Mutating a nanobody against a cysteine-rich CPCC domain

The target was a cysteine-rich CPCC domain-containing protein from Actinomycetes, possibly just one domain of it. Its site spanned strands, neighbouring loops and a little helix.

Target sequence: MDTRRPCPCCGHLVFDIEDGWPGSFAICPICFWEDDPQQFRWPFMPRGANRVSLVEAQKNFQAFGACDQQGRRFTRPPAGDEPLDPDWRPIDPAEDFFEDWRSGSHRPWPVTPSVICWWLPGEPLRSRSRRCRTWW

Starting nanobody: QVQLQESGGGLVQAGGSLRLSCAASGYTDSIRFVGWYRQAPGKEREFVAAITSRGNTSYADSVKGRFTISRDNAKNTVYLQMNSLKPEDTAVYYCAALTYKDDDRDYWGQGTQVTVSS

Folding the sequences together gives this model.
Amino acid sequence: MDTRRPCPCCGHLVFDIEDGWPGSFAICPICFWEDDPQQFRWPFMPRGANRVSLVEAQKNFQAFGACDQQGRRFTRPPAGDEPLDPDWRPIDPAEDFFEDWRSGSHRPWPVTPSVICWWLPGEPLRSRSRRCRTWW
Amino acid sequence: QVQLQESGGGLVQAGGSLRLSCAASGYTDSIRFVGWYRQAPGKEREFVAAITSRGNTSYADSVKGRFTISRDNAKNTVYLQMNSLKPEDTAVYYCAALTYKDDDRDYWGQGTQVTVSS
């Protein structure tokens, strides 16, 4: 089985489920995003391991090729074995639902199933791919 | 606001080992990332290895399995253990740091020469 997983910011297959993705704290070599589990769970949350929120990082990558300005000099193009995941897409705020990171409600990681892998349908049949659900 | 000083370079035979140190001073509590980079004469600087404030590491493919990056928080020092050295590893090695506080700035050391003879 392919153990590579998409970077939440740029979508390229650079992370590895065996290293603890999502939430491994590994740094994407393409866009410089650090895989922070809190910013994955709460994509609008700034000031985690990354200074910008995941949603802002996705916008930044499209605009100037890095998750933030600090990262611009530390990125590289994708290698031939680092394609964009064809199932991945950036967050669509109109279609994707995420819990409010400022909420007083506390839930342990990863019991918030609908917000973890937004690019996958919320349907149980996507659990057959086992990309995120094998960790919950 | 952060100063970095590399040490530990030198001349070594192929197959040998060296340990580089990157000592940080100043406002080190805000360091988000420390990376090692190297530059051979006439070539562009390339990434070698990095460690984040949370302890996650990454490596260039060319050094994976031979080099290990680590950190001693009590000494504010990041180490690069380089094993199984090859002549192709010959370069000036630089450490660099990014902080949470200085969006527009990265910090670099002066470099330490590593020379691997065959």
């Amino acid at each position: 089985m392919d153990t590579r997983r998409p970077c939440p910011c740029c979508g390229h297959l650079v992370f590895d489920i065996e290293d603890g993705w999502p939430g491994s704290f590994a740094i994407c070599p393409i866009c410089f995003w650090e895989d922070d589990p809190q910013q994955f769970r709460w994509p609008f949350m700034p000031r985690g391991a990354n200074r910008v929120s995941l949603v802002e990082a996705q916008k930044n990558f499209q605009a100037f090729g890095a998750c933030d300005q600090q990262g611009r000099r530390f990125t590289r193009p994708p290698a031939g074995d680092e394609p964009l995941d064809p199932d991945w897409r950036p967050i669509d705020p109109a279609e994707d639902f995420f819990e409010d990171w400022r909420s007083g409600s506390h839930r342990p990681w990863p019991v918030t199933p609908s917000v973890i892998c937004w690019w996958l349908p919320g349907e149980p049949l996507r659990s057959r791919s086992r990309r995120c659900r094998t960790w919950w | 606001q952060v100063q970095l000083q590399e040490s530990g370079g030198g001349l070594v035979q192929a197959g040998g080992s060296l340990r580089l140190s990157c000592a940080a001073s100043g406002y080190t509590d805000s360091i988000r990332f420390v990376g090692w980079y190297r530059q051979a004469p006439g070539k562009e600087r390339e990434f070698v290895a990095a460690i984040t404030s949370r302890g996650n590491t990454s490596y260039a493919d060319s050094v994976k399995g031979r080099f290990t990056i680590s950190r001693d928080n009590a000494k504010n020092t990041v180490y690069l253990q380089m094993n199984s050295l090859k002549p192709e590893d010959t370069a000036v090695y630089y450490c660099a740091a990014l902080t949470y506080k200085d969006d527009d700035r990265d910090y670099w050391g002066q470099g330490t020469q590593v020379t691997v003879s065959s």

All structures and changes in binding described here were computed, not measured. Numbering runs sequentially along each chain rather than by an antibody scheme. Each mutant was compared with the template, the best design so far. The first template was the starting nanobody, which had no reliable placement on the target.

The first mutant, L98F with Y100R in CDR3, was a poorer predicted binder. It enlarged one hydrophobic side chain and swapped an aromatic for a positive charge. Like the template, it lacked a dependable pose, so contacts could not explain the difference.

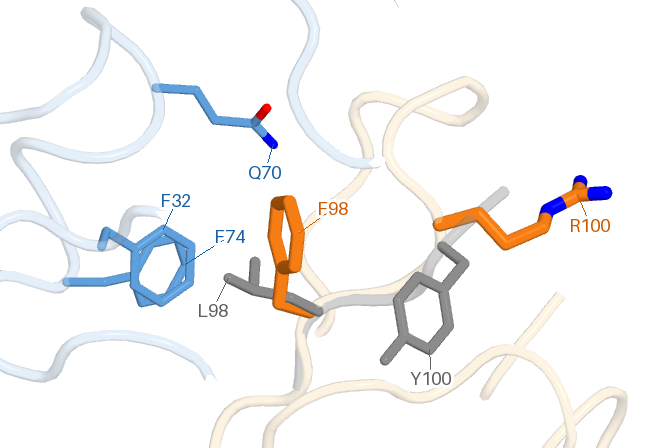
L98F and Y100R near target Phe32, Gln70 and Phe74, with the old binder laid onto the new pose (old side chains gray, new ones orange, target residues blue). Only one of the repeated predictions is pictured each time, with dashes for its possible hydrogen bonds; some don't hold up in repeat predictions, and the text doesn't count them.

R32L, T52H and Y100Q, one in each CDR, were predicted to impair binding. They removed a charge, enlarged a small polar residue and replaced a ring with an amide, but the nanobody's position remained uncertain.

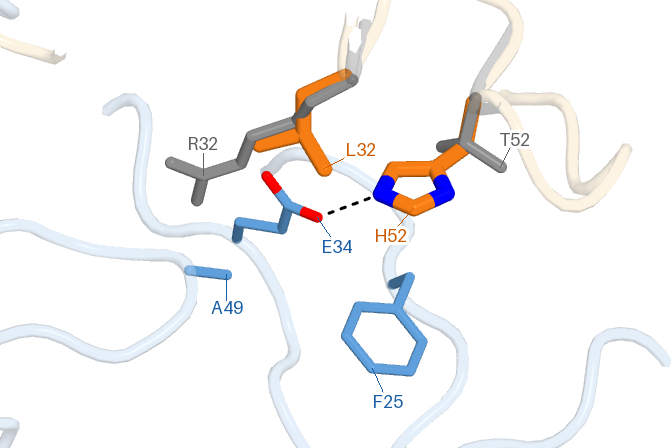
R32L and T52H near target Phe25, Glu34 and Ala49, with the old binder laid onto the new pose.

With R54M and N56G in CDR2 and Y100F in CDR3, the modelled interface improved greatly. A defined pose emerged. Met54 packed against target Phe25 and Ala49, while Gly56 grazed Phe25. Phe100 rested against target Arg51 and hydrogen-bonded to it through the backbone. Methionine plausibly suited that nonpolar patch better than arginine, though no mutation was tested alone. This mutant became the template.

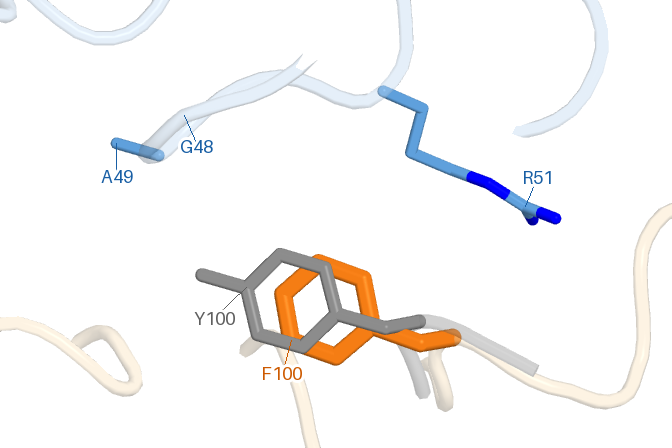
Y100F with target Gly48, Ala49 and Arg51.

D103F and R105G in CDR3 made a far poorer predicted binder. Asp103 had formed a salt bridge with target Arg51, whereas Arg105 had only brushed target Gln70 and Arg73. The pose became unreliable, perhaps because phenylalanine could not replace that charge pairing.

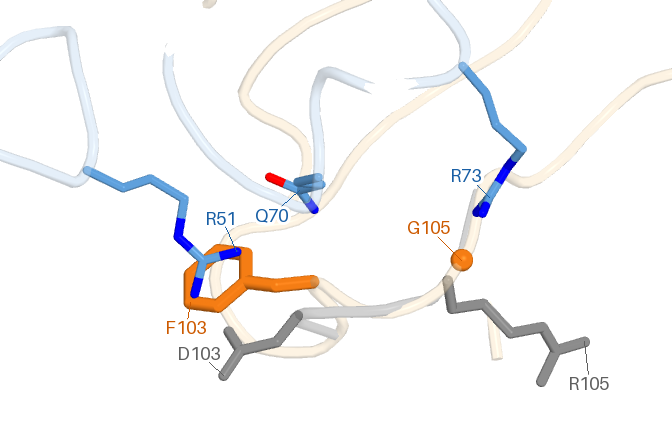
D103F and R105G laid onto the earlier pose, near target Arg51, Gln70 and Arg73.

Under R32N, S58A and L98K, the modelled interface deteriorated sharply. In CDR1, Arg32 had paired with target Asp68, hydrogen-bonded to Gln70 and packed against Phe32 and Arg51, despite the latter's like charge. Ser58 in CDR2 had hydrogen-bonded to the backbone of target Ile27, and Leu98 had nestled against target Phe32, Gln70 and Phe74. Losing a charge, losing a hydroxyl or putting lysine among aromatic rings could each explain why no clear pose remained.

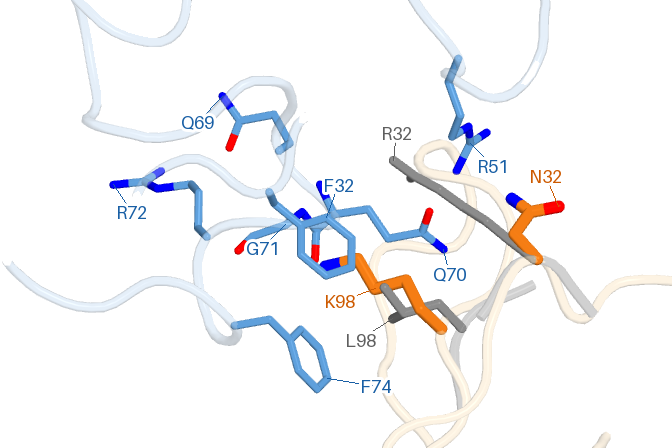
R32N and L98K laid onto the earlier pose, near target Phe32, Arg51, Gln70 and Phe74.

S58Y, F100I and D103Y were predicted to impair binding severely. The nanobody lost its defined position. Tyrosine was probably too long to reproduce Ser58's bond to target Ile27, and it lacked Asp103's charge. Isoleucine also altered the side chain that had lain against target Arg51.

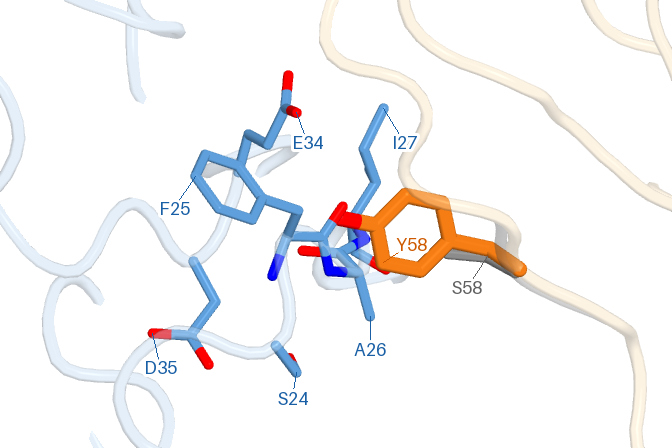
S58Y laid onto the earlier pose, near target Phe25, Ala26, Ile27 and Glu34.

F33Y in CDR1 and R105K in CDR3 gave a better predicted binder. Tyr33 kept the phenylalanine's packing against target Ile27 and Phe32 but no longer touched Phe74. Lys105 skimmed target Gln70 and lost the faint contact with Arg73. Both swaps were conservative, and the contacts did not explain the gain. The pair was carried into the template.

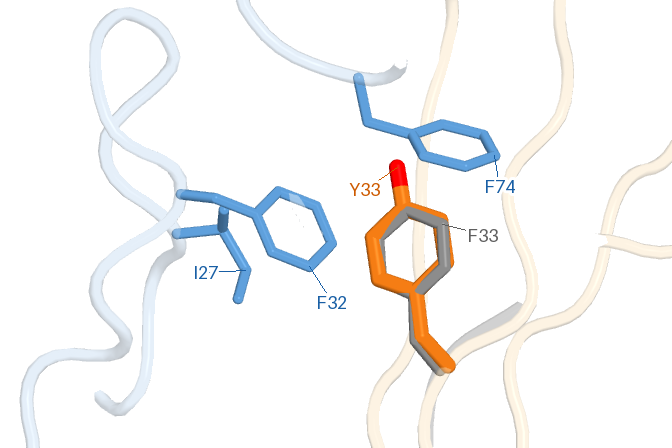
F33Y with target Ile27, Phe32 and Phe74.

G56F with S58L produced a much poorer predicted binder. Gly56 had lain lightly against target Ser24 and Phe25, where a ring may have been hard to accommodate. Leucine had no hydroxyl to offer the Ile27 backbone, and the model no longer placed the nanobody reliably.

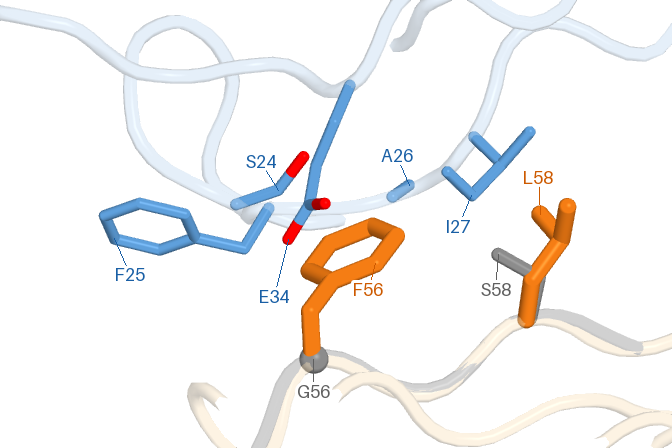
G56F and S58L laid onto the earlier pose, near target Ser24, Phe25 and Ile27.

The modelled interface deteriorated heavily with T52K, S58D and D102Y. Thr52 in CDR2 had packed against target Ile27 and Glu34 and hydrogen-bonded to the glutamate, while Asp102's backbone had bonded to target Gln70. Lysine could in principle pair with Glu34, but no dependable pose formed. Aspartate at 58, normally unable to donate a hydrogen bond, may have been a poor stand-in for serine.

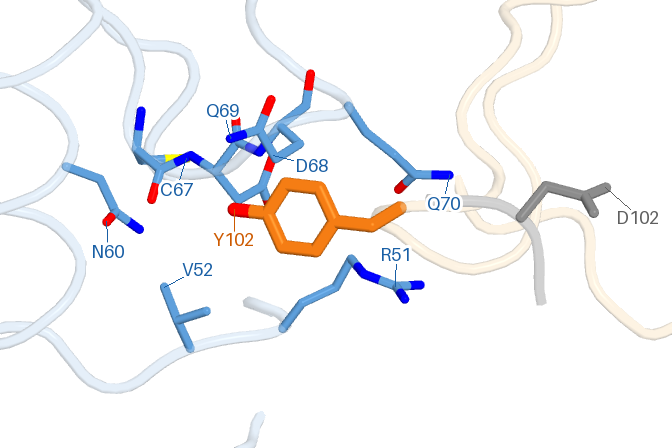
D102Y laid onto the earlier pose, near target Arg51, Asp68, Gln69 and Gln70.

S58A and F100G together were predicted to impair binding greatly, leaving the pose uncertain. Alanine again removed the hydroxyl that reached target Ile27. Glycine could still have supplied the backbone bond to target Arg51, but may have made CDR3 too flexible.

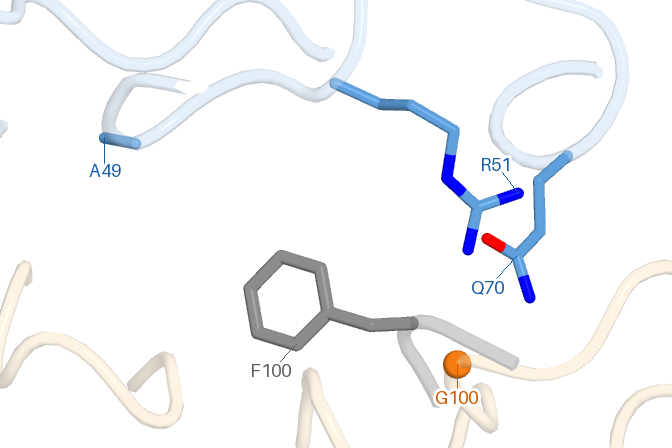
F100G with target Ala49, Arg51 and Gln70.

T52I and G56A, both in CDR2, yielded a far poorer predicted binder. Isoleucine kept threonine's branching but could not hydrogen-bond to target Glu34. Alanine added a methyl beside target Ser24 and Phe25 and narrowed the backbone's options. Either modest change might have cost the defined pose.

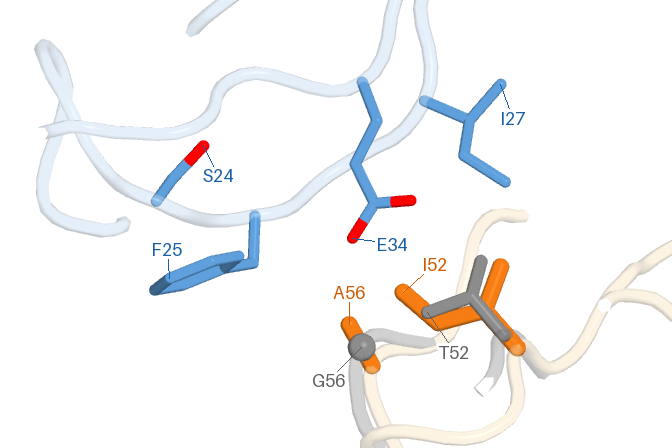
T52I and G56A with target Ser24, Phe25, Ile27 and Glu34.

With G56W, F100W and D104Y, the modelled interface deteriorated markedly. The nanobody shifted, bringing Trp56 against target Ala26 and Ile27. Trp100 lost the backbone bond to Arg51 and merely grazed Gly48. Where Asp104 had brushed target Gln69, Tyr104 packed against Arg47, Asn50 and Arg51 and hydrogen-bonded to Gly48 and Gln70. The binder's Arg32 left target Phe32 and Arg51 and paired with Glu34. The new contacts apparently did not compensate for the arrangement they displaced.

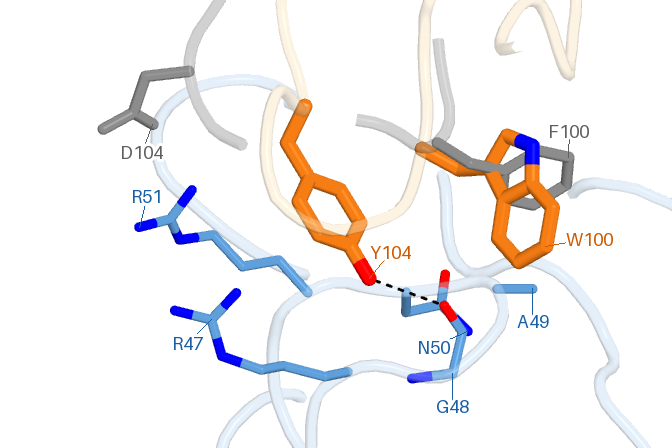
D104Y and F100W near target Arg47, Gly48, Asn50 and Arg51, with the old binder laid onto the new pose.

R32G plus D104S was predicted to impair binding drastically, and no trustworthy pose remained. Asp104 had been peripheral, so the likelier cause was stripping away Arg32, with its salt bridge to target Asp68, hydrogen bond to Gln70 and packing.

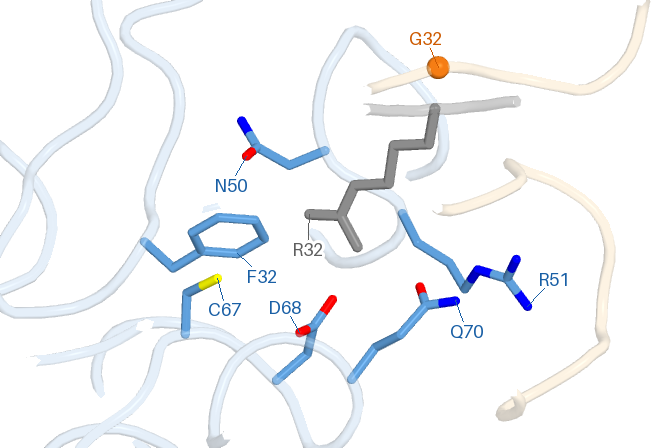
R32G with target Phe32, Arg51, Asp68 and Gln70.

S58T and F100M made a poorer predicted binder. Thr58 preserved the hydrogen bond to target Ile27, and Met100 kept the backbone bond to Arg51 while packing against it. Elsewhere, Arg32 lost its packing on target Phe32 and Arg51, and Met54 lost target Ala49. These similar side chains seemed to retain the pose while loosening the fit.

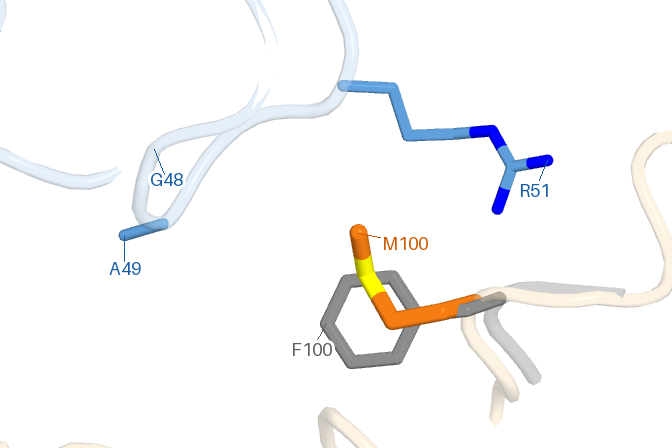
F100M with target Gly48, Ala49 and Arg51.

After Y33F, M54R and L98Y, the modelled interface deteriorated steeply and the pose became uncertain. Phenylalanine at 33 had been compatible with an earlier template's pose, making the other mutations likelier causes. Arginine returned a charge to the spot by target Phe25 and Ala49, and tyrosine may have crowded leucine's place against target Phe32 and Phe74.

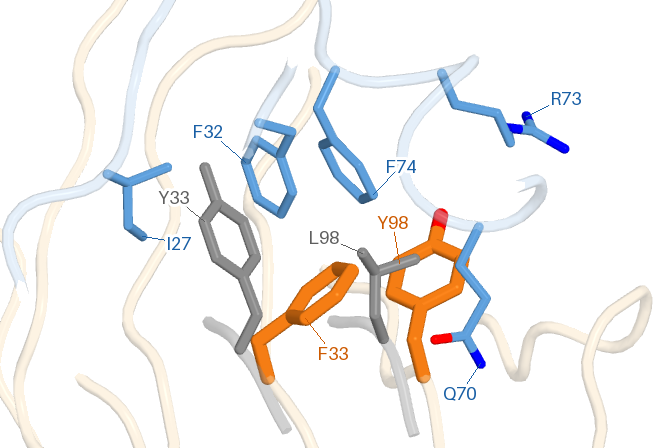
L98Y and Y33F laid onto the earlier pose, near target Ile27, Phe32, Gln70 and Phe74.

T57F, S58I and D103L were predicted to impair binding substantially. Thr57 had only skimmed target Ala26, but the other two mutations removed the hydroxyl bonded to Ile27 and the charge paired with Arg51. Hydrophobic side chains could replace neither, which may explain the lack of a settled pose.

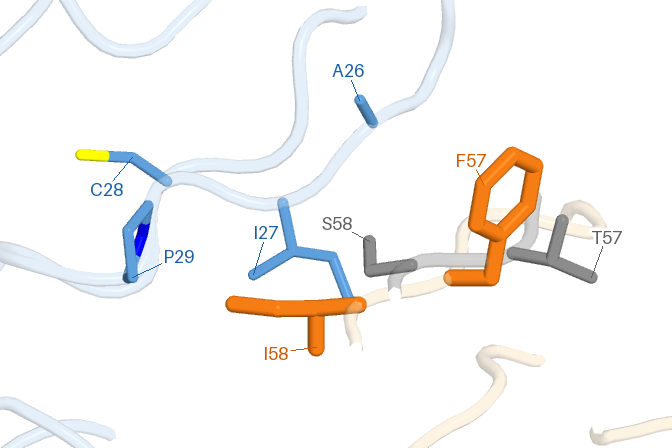
S58I and T57F laid onto the earlier pose, near target Ala26, Ile27, Cys28 and Pro29.

The best design carried F33Y, R54M, N56G, Y100F and R105K. It was a far better predicted binder than the start, with a confidently modelled interface.

Final nanobody: QVQLQESGGGLVQAGGSLRLSCAASGYTDSIRYVGWYRQAPGKEREFVAAITSMGGTSYADSVKGRFTISRDNAKNTVYLQMNSLKPEDTAVYYCAALTFKDDDKDYWGQGTQVTVSS

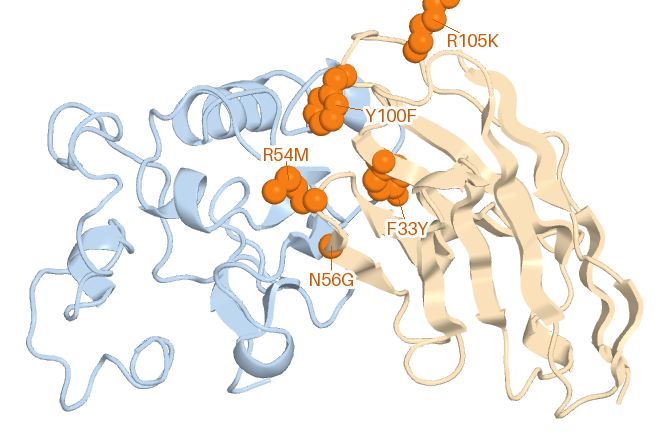
The final complex, target pale blue and binder pale orange, with side chains that differ from the start as orange spheres.

Since mutations always came in groups, single-position preferences remain inferences. The predictions favored hydrophobic packing from the binder's Tyr33 on target Ile27 and Phe32, Met54 on Phe25 and Ala49, and Leu98 on Phe32 and Phe74. The unmutated framework residues Tyr37 and Trp108 also covered Phe74.

They favored complementary charges too: binder Arg32 for target Asp68, Asp103 for Arg51, and the untested Asp106 for Arg73. Small hydroxyl side chains suited positions 52 and 58, with threonine reaching target Glu34 and serine the Ile27 backbone. Glycine at 56 and phenylalanine at 100 completed the preferred set, and the CDR3 backbone at 99, 100 and 102 bonded to target Arg51 and Gln70. The predictions disfavored mutants that removed those hydroxyls or salt bridges, enlarged Gly56, or put a charged or aromatic residue in place of Leu98.